Student: A lone tryptophan sits in this site on AlpA, a DNA-binding transcriptional regulator from Actinomycetes. What does a nanobody need to fit the surface around it?

The target, possibly one domain of the protein, is: MLIMNPEGLTLMATTAGKPMTVAEFCTELGIARSTFYDRRQKGRAPRCLKLPNGDLRIRRTDYDRWLSSLEDAA

The starting nanobody is: EVQLVESGGGLVQPGRSLTLSCAASGFIDGIYTNGWYRQAPGKQRELVAAIIGSRMAYADSVKGRFTISRDNAKNSIYLQMNSLRPEDTALYYCARLFIGDDDNYMVWGQGTQVTVSS

The two are predicted to dock like this:
Amino acid sequence: MLIMNPEGLTLMATTAGKPMTVAEFCTELGIARSTFYDRRQKGRAPRCLKLPNGDLRIRRTDYDRWLSSLEDAA
Amino acid sequence: EVQLVESGGGLVQPGRSLTLSCAASGFIDGIYTNGWYRQAPGKQRELVAAIIGSRMAYADSVKGRFTISRDNAKNSIYLQMNSLRPEDTALYYCARLFIGDDDNYMVWGQGTQVTVSS
């Protein structure tokens, strides 16, 4: 519902809704791209959008959900 | 094998600030939850602050006074401790939880002593 709005309610920040690239995700987490792809193959990476050219994007909401699943493992 | 080394502890007066540092060596690429823990005499070790990616968490007793941060380029995490109180006196440990496919494991530093006293 409204609580799950990834960009927040009524904000005009134009960059808030842009999905992350794989490079941005890896930089944020401090991991190699090979680590990301290995985890994705095993179902242990965030849900991705696959673009027609094969590139992947990660919605901010899916990134946040994935982070929450790691906190439960702690 | 990852090794963690804390520094920055010491004796300070109430109301002062300290910055703790934790450097990691022997880096293995992977997903880690990074944290600071503390143990006062006669008490159980408790989580003070944790960071993973852009997400941070703090114990209620330190919110607003302590800030955890991370520098990936230096493989280091920090704990900025402001407005220190005598009850913050403890041995402070840096820790990392490696989140693997089938196994998770915790790596601890040796600890750095923080003493807040008049």

Tutor: Every structure and effect on binding here is a computer model's prediction, with nothing measured. Numbering runs sequentially along each chain, without an antibody scheme. That tryptophan, target Trp66, meets Ile31 in the binder's CDR1 loop. CDR2 lies against target Leu67, Leu70 and Glu71, while CDR3 reaches the target's basic Arg39, Lys42 and Arg44.

Student: What about lysine in place of Tyr32 in CDR1? The tyrosine has no steady partner on the target.

Tutor: That is a predicted loss, so the start remains the running best. The mutant cannot be placed reliably on the target. The ring may support its own loop, but the contacts offer no explanation.

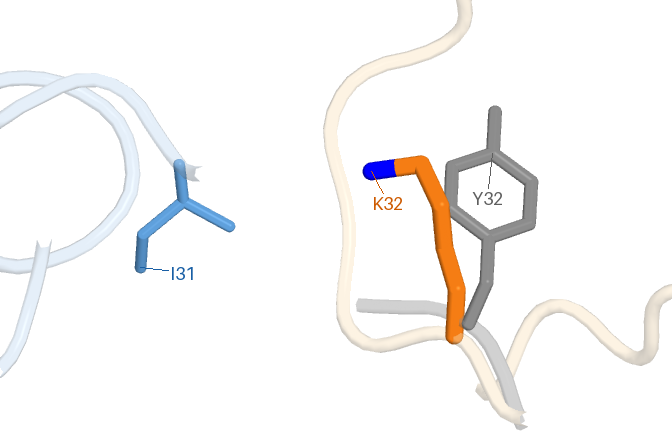
Lysine in place of Tyr32, overlaid on the earlier pose near target Ile31, with the old side chain gray, the new one orange and target residues blue. Here and below, any dashes link polar atoms that lie close in one sampled model; the text goes by what most predictions agree on, which may be fewer bonds.

Student: In CDR2, Ile52 rests on target Leu67 and Leu70, and Ser54 hydrogen-bonds to target Glu28. What if we put leucine in place of Ile52 and lysine in place of Ser54?

Tutor: The pair brings a predicted gain and is carried forward. In a shifted pose, Leu52 keeps both leucine contacts, Lys54 lies against Glu28, and binder Asp101 settles against target Arg44. A positive side chain plausibly suits the glutamate, though neither change can be credited alone.

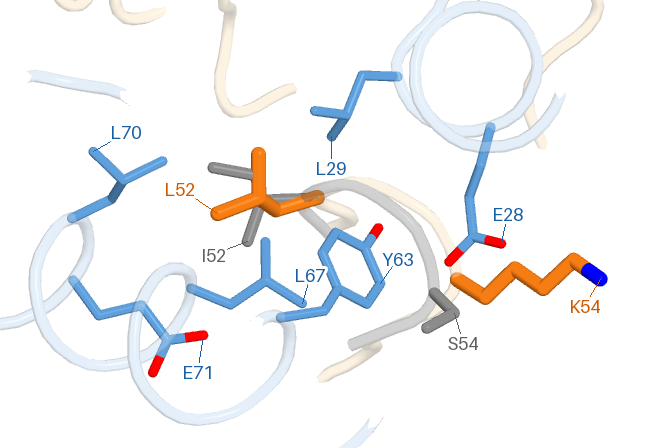
Leucine in place of Ile52 and lysine in place of Ser54, with target Glu28, Leu67 and Leu70.

Student: Binder Arg55 forms salt bridges with target Asp64 and Glu71, hydrogen-bonds to Ser68 and the Asp64 backbone, and leans on Leu67. Binder Asp102 grazes target Arg44. How does asparagine in place of each fare?

Tutor: It gives a large predicted loss, and both changes are dropped. No dependable pose emerges. Asparagine is short and neutral, so it probably cannot maintain the arginine's network, although the second change may contribute.

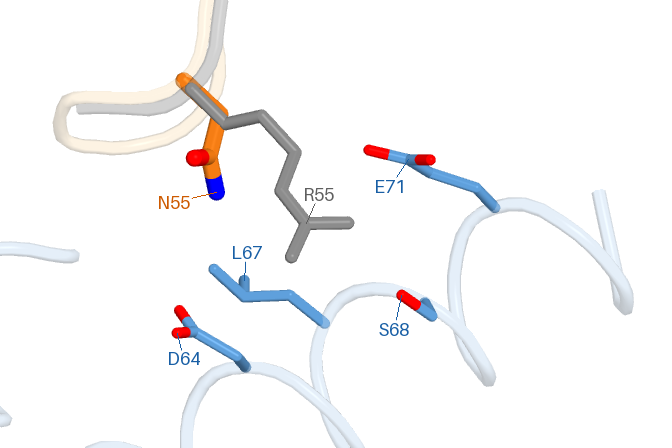
Asparagine in place of Arg55, overlaid on the earlier pose with target Asp64, Leu67, Ser68 and Glu71.

Student: And methionine in place of Asp29, with aspartate in place of the binder's Ile31? Asp29 touches target Ile31 and Ala32 and hydrogen-bonds to Thr35 and the Ala32 backbone. The binder's isoleucine contacts target Arg39 and Trp66.

Tutor: The predicted loss is large, and the binder finds no clear placement. Removing a hydrogen-bonding carboxylate could be responsible, as could pushing a charge against tryptophan.

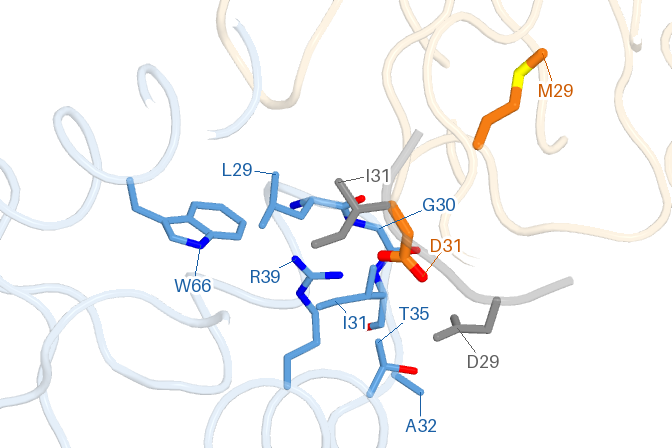
Methionine in place of Asp29 and aspartate in place of binder Ile31, overlaid on the earlier pose with target Ala32, Thr35, Arg39 and Trp66.

Student: Suppose asparagine in place of Arg55, with its salt bridges, comes with glutamine in place of Asn104, which just brushes target Ala73 and Ala74.

Tutor: Again there is a large predicted loss, with no trustworthy pose. Two losing mutants now share the change at 55, making it the likelier cause, though neither isolates it.

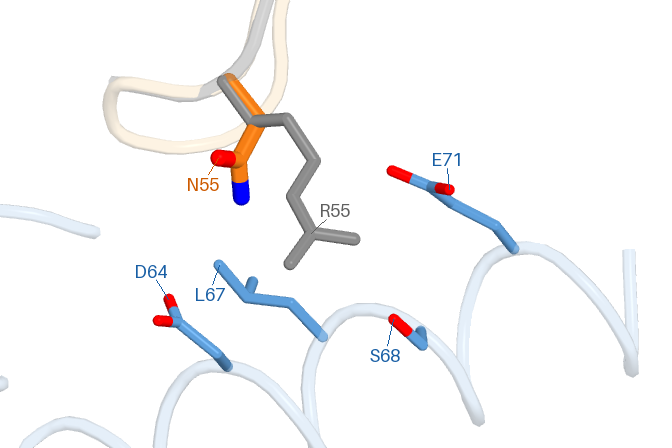
Asparagine in place of Arg55, laid onto the earlier pose beside target Asp64, Ser68 and Glu71.

Student: What does isoleucine in place of Thr33 do? That CDR1 threonine makes no lasting target contact.

Tutor: It earns a predicted gain and joins the running best. Ile33 lightly touches target Leu70, Glu71 and Ala74. Binder Leu52 and Arg55 add packing against target Glu71 and Asp64 respectively, while binder Asp101 loses its salt bridge to target Arg44. The extra hydrocarbon may help seat the loops against the helix.

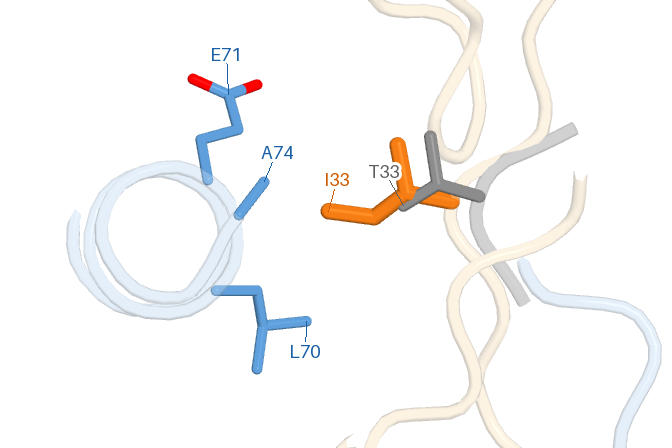
Isoleucine in place of Thr33, with target Leu70, Glu71 and Ala74.

Student: Binder Gly30 only skims target Ile31. What about lysine in place of that glycine?

Tutor: A large predicted loss follows, and the pose becomes uncertain. So faint a contact explains little; perhaps the loop needs glycine's small size or backbone freedom.

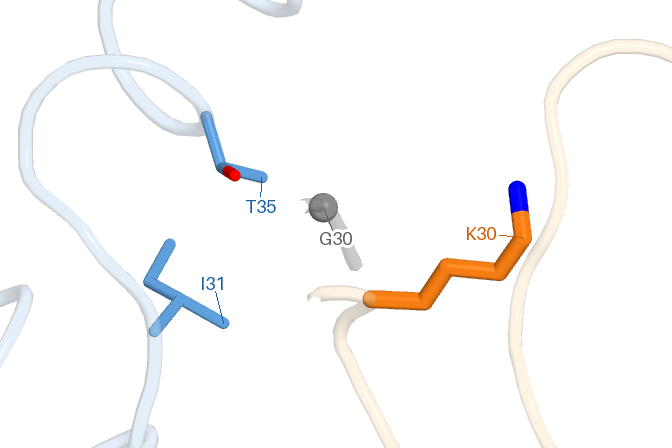
Lysine in place of Gly30, with target Ile31 and Thr35.

Student: Binder Ile31 now nestles among target Leu29, Ile31, Arg39 and Trp66. What about glutamate in place of it, plus arginine in place of Lys54, which lies on target Glu28?

Tutor: This mutant suffers a large predicted loss and has no convincing placement. Both mutants with an acid at binder position 31 fare badly, suggesting that this patch prefers a hydrophobic group, but each carries another change.

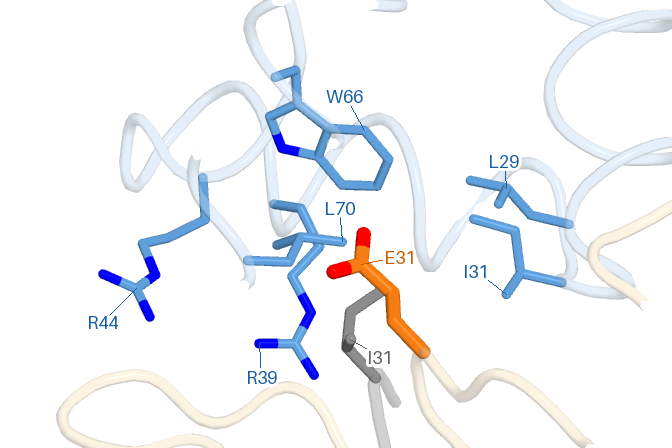
Glutamate in place of binder Ile31, with target Leu29, Ile31, Arg39 and Trp66.

Student: How about tryptophan in place of Asp102, the CDR3 residue at the edge of target Arg44?

Tutor: The aspartate stays, because this is a predicted loss. The tryptophan finds no steady partner. Binder Asp101 regains its salt bridge to Arg44, but binder Asp29 loses its packing on target Ile31 and Ala32. The ring seems to add bulk with nothing to rest on.

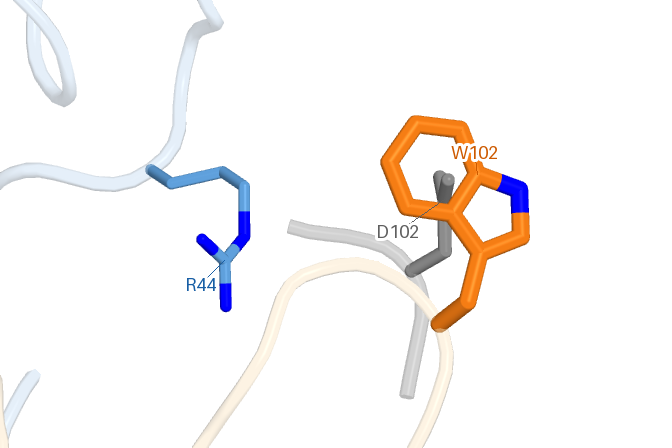
Tryptophan in place of Asp102, with target Arg44.

Student: Ala50 in CDR2 has no regular contact with the target. What happens with tyrosine in place of it?

Tutor: A predicted gain makes this the running best. Tyr50 lies against target Glu71 and hydrogen-bonds to it, probably spanning a gap that alanine cannot. The pose shifts, and binder Asn104 bonds to the backbone of target Ala73, while binder Asp29 lets go of target Ile31 and Ala32.

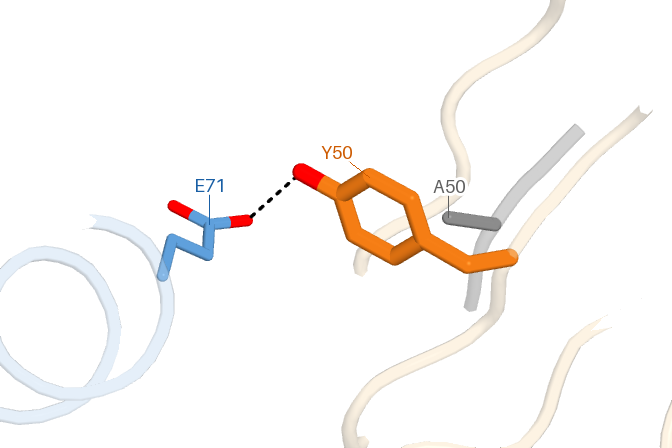
Tyrosine in place of Ala50, with target Glu71.

Student: Binder Tyr32 now hydrogen-bonds to the backbone of target Gly30. What about lysine in place of Tyr32, with aspartate in place of Asn34, which has no steady target contact?

Tutor: Together they yield a predicted gain, and both are kept. Lys32 only grazes Gly30, and Asp34 has no steady partner. Binder Asp29 recovers contact with target Ile31 and the Ala32 backbone, while binder Arg70 and Asn104 lose hydrogen bonds. Lys32 alone was a predicted loss earlier, so its effect may depend on Asp34 or the intervening changes. The contacts don't settle which.

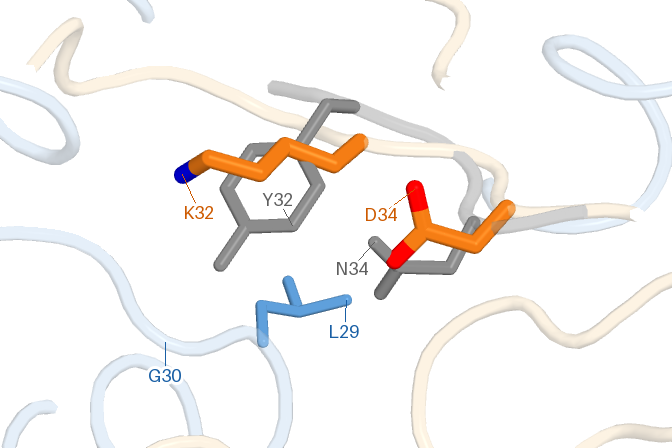
Lysine in place of Tyr32 and aspartate in place of Asn34, with target Leu29 and Gly30.

Student: What about threonine in place of Arg55, by itself? The arginine still engages target Asp64, Leu67, Ser68 and Glu71.

Tutor: That produces a large predicted loss and leaves no reliable pose. This time the position is isolated. Threonine can hydrogen-bond, but presumably lacks the reach and charge to link the two acids.

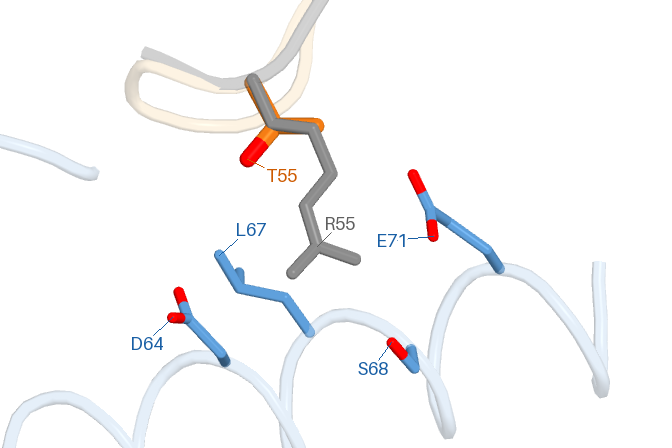
Threonine in place of Arg55, overlaid on the earlier pose with target Asp64, Leu67, Ser68 and Glu71.

Student: And alanine back in place of Tyr50, which touches and hydrogen-bonds to target Glu71?

Tutor: Reverting brings a large predicted loss. Alanine makes no steady contact, and a salt bridge between binder Asp102 and target Arg44 also disappears. This supports the idea that the tyrosine's reach to Glu71 matters.

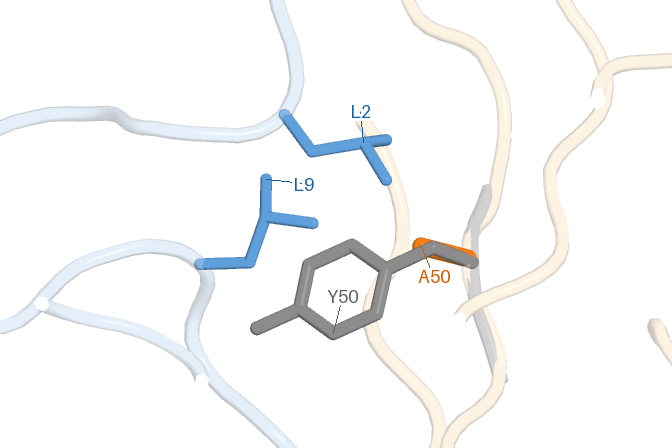
Alanine in place of Tyr50, with the old binder laid onto the new pose near target Leu2 and Leu9.

Student: Take glutamate in place of Asp29 and glutamine in place of Arg55. The aspartate holds target Ile31, Ala32 and Thr35, and the arginine bridges target Asp64 and Glu71.

Tutor: The result is a large predicted loss. In a shifted pose, Glu29 still hydrogen-bonds to Thr35 and the Ala32 backbone, whereas Gln55 keeps only the packing on target Leu67. The missing salt bridges look the likelier cause, although the two changes aren't separated.

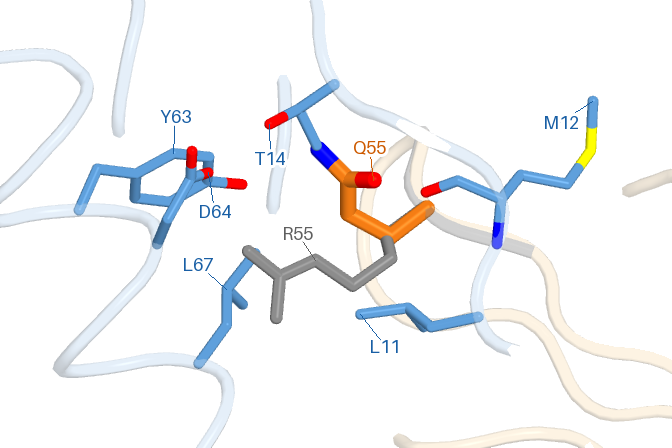
Glutamine in place of Arg55, with the old binder laid onto the new pose near target Tyr63, Asp64 and Leu67.

Student: Binder Gly53 makes glancing contact with target Glu28, Leu29 and Tyr63. How does aspartate in place of it fare?

Tutor: It comes out as a predicted loss. Asp53 gains a hydrogen bond to Tyr63 but presses its negative charge against Glu28, and binder Lys54 loses its contact there. Repulsion probably outweighs the new bond.

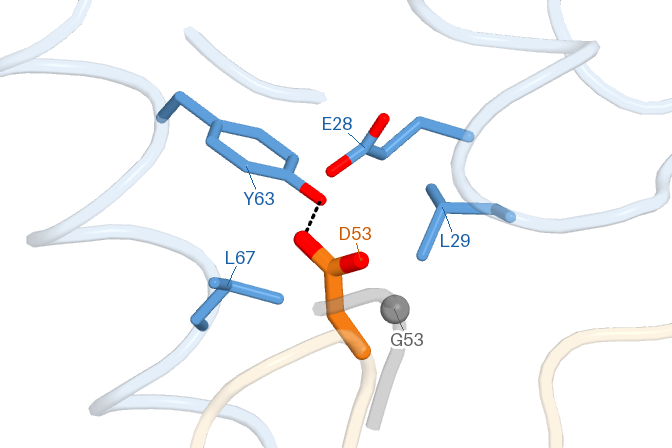
Aspartate in place of Gly53, with target Glu28, Leu29 and Tyr63.

Student: What would tyrosine in place of Arg55 do, where the arginine lies across target Leu67 and pairs with Asp64 and Glu71?

Tutor: It causes a large predicted loss, with the binder's position unresolved. Tyrosine offers size and a hydroxyl, but these apparently cannot stand in for a flexible, positively charged side chain.

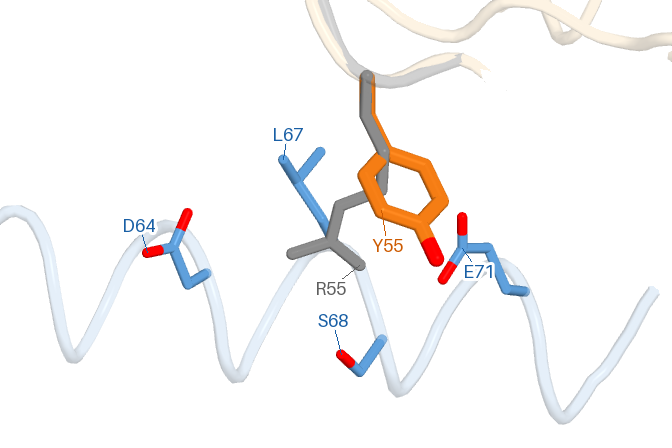
Tyrosine in place of Arg55, overlaid on the earlier pose with target Asp64, Leu67, Ser68 and Glu71.

Student: And proline in place of Arg55, starting from those same contacts?

Tutor: Here too the predicted loss is large. The binder moves toward the target's N-terminal Ile3 and Leu9, with Pro55 just brushing target Met12, and contacts from all three loops are lost. Proline removes the arginine's bonds and may also distort the loop.

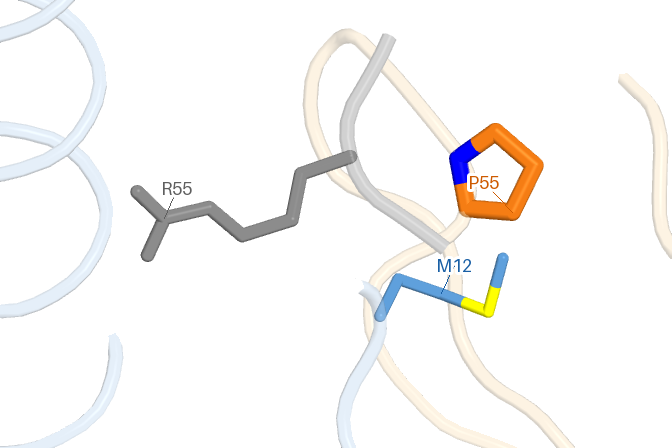
Proline in place of Arg55, with the old binder laid onto the new pose near target Met12.

Student: In CDR3, Leu97 rests on target Ala74, and Ile99 makes a backbone hydrogen bond to target Arg39. What about tyrosine in place of Leu97 and proline in place of Ile99?

Tutor: They give a predicted loss, so the running best stands. Tyr97 still meets Ala74, while Pro99 touches target Leu70 and lacks the bond to Arg39. Binder Asp101 trades its salt bridge with target Lys42 for one with Arg44, and binder Asp102 loses its own. Proline's rigid backbone, with no amide hydrogen, may be responsible, but tyrosine could share the blame.

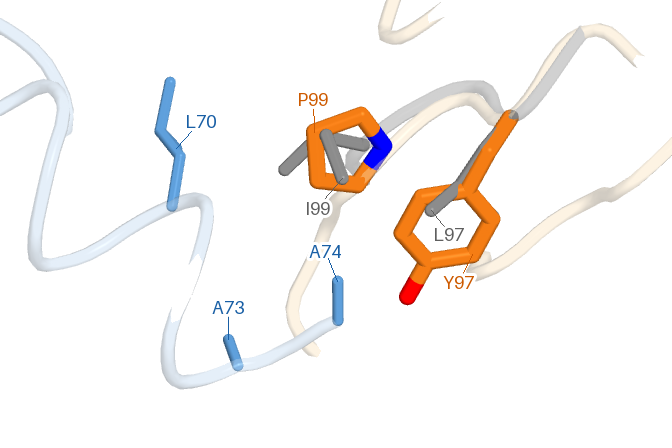
Tyrosine in place of Leu97 and proline in place of Ile99, with the old binder laid onto the new pose near target Leu70, Ala73 and Ala74.

Student: Which design is best overall?

Tutor: The one carrying Lys32, Ile33, Asp34, Tyr50, Leu52 and Lys54. It shows a large predicted gain over the start, and its interface is modelled with confidence.

Its sequence is: EVQLVESGGGLVQPGRSLTLSCAASGFIDGIKIDGWYRQAPGKQRELVAYILGKRMAYADSVKGRFTISRDNAKNSIYLQMNSLRPEDTALYYCARLFIGDDDNYMVWGQGTQVTVSS

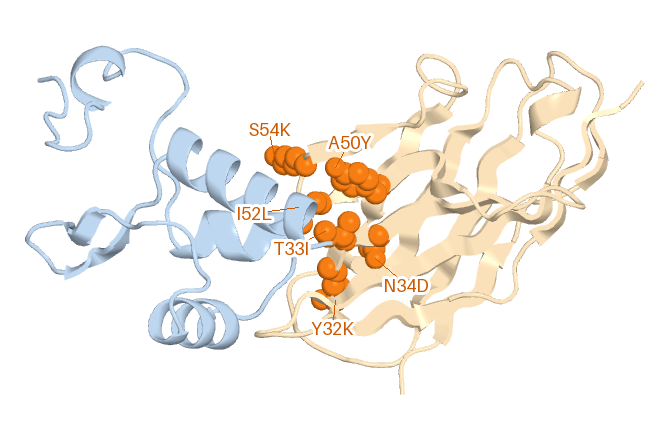
The whole final complex, with the target pale blue, the binder pale orange and side chains that differ from the start as orange spheres.

Student: So what does this target want from a binder?

Tutor: The predictions most clearly favor arginine at binder position 55, spanning target Asp64 and Glu71, and tyrosine at 50, also reaching Glu71. Around them, they favor hydrophobic side chains: isoleucine at 33 and, on evidence from paired changes, isoleucine at 31 against target Trp66 and leucine at 52 against target Leu67 and Leu70. Binder Lys32 and Asp34 are supported only as a pair.

At the edges, the favored design matches polar partners, with binder Asp29 at target Thr35, binder Lys54 beside target Glu28, and binder Asp101 and Asp102 facing target Lys42 and Arg44. The predictions argue against replacing Arg55, and against lysine at 30, aspartate at 53 or tryptophan at 102. Less certainly, they also disfavor an acid at 31 and proline at 99.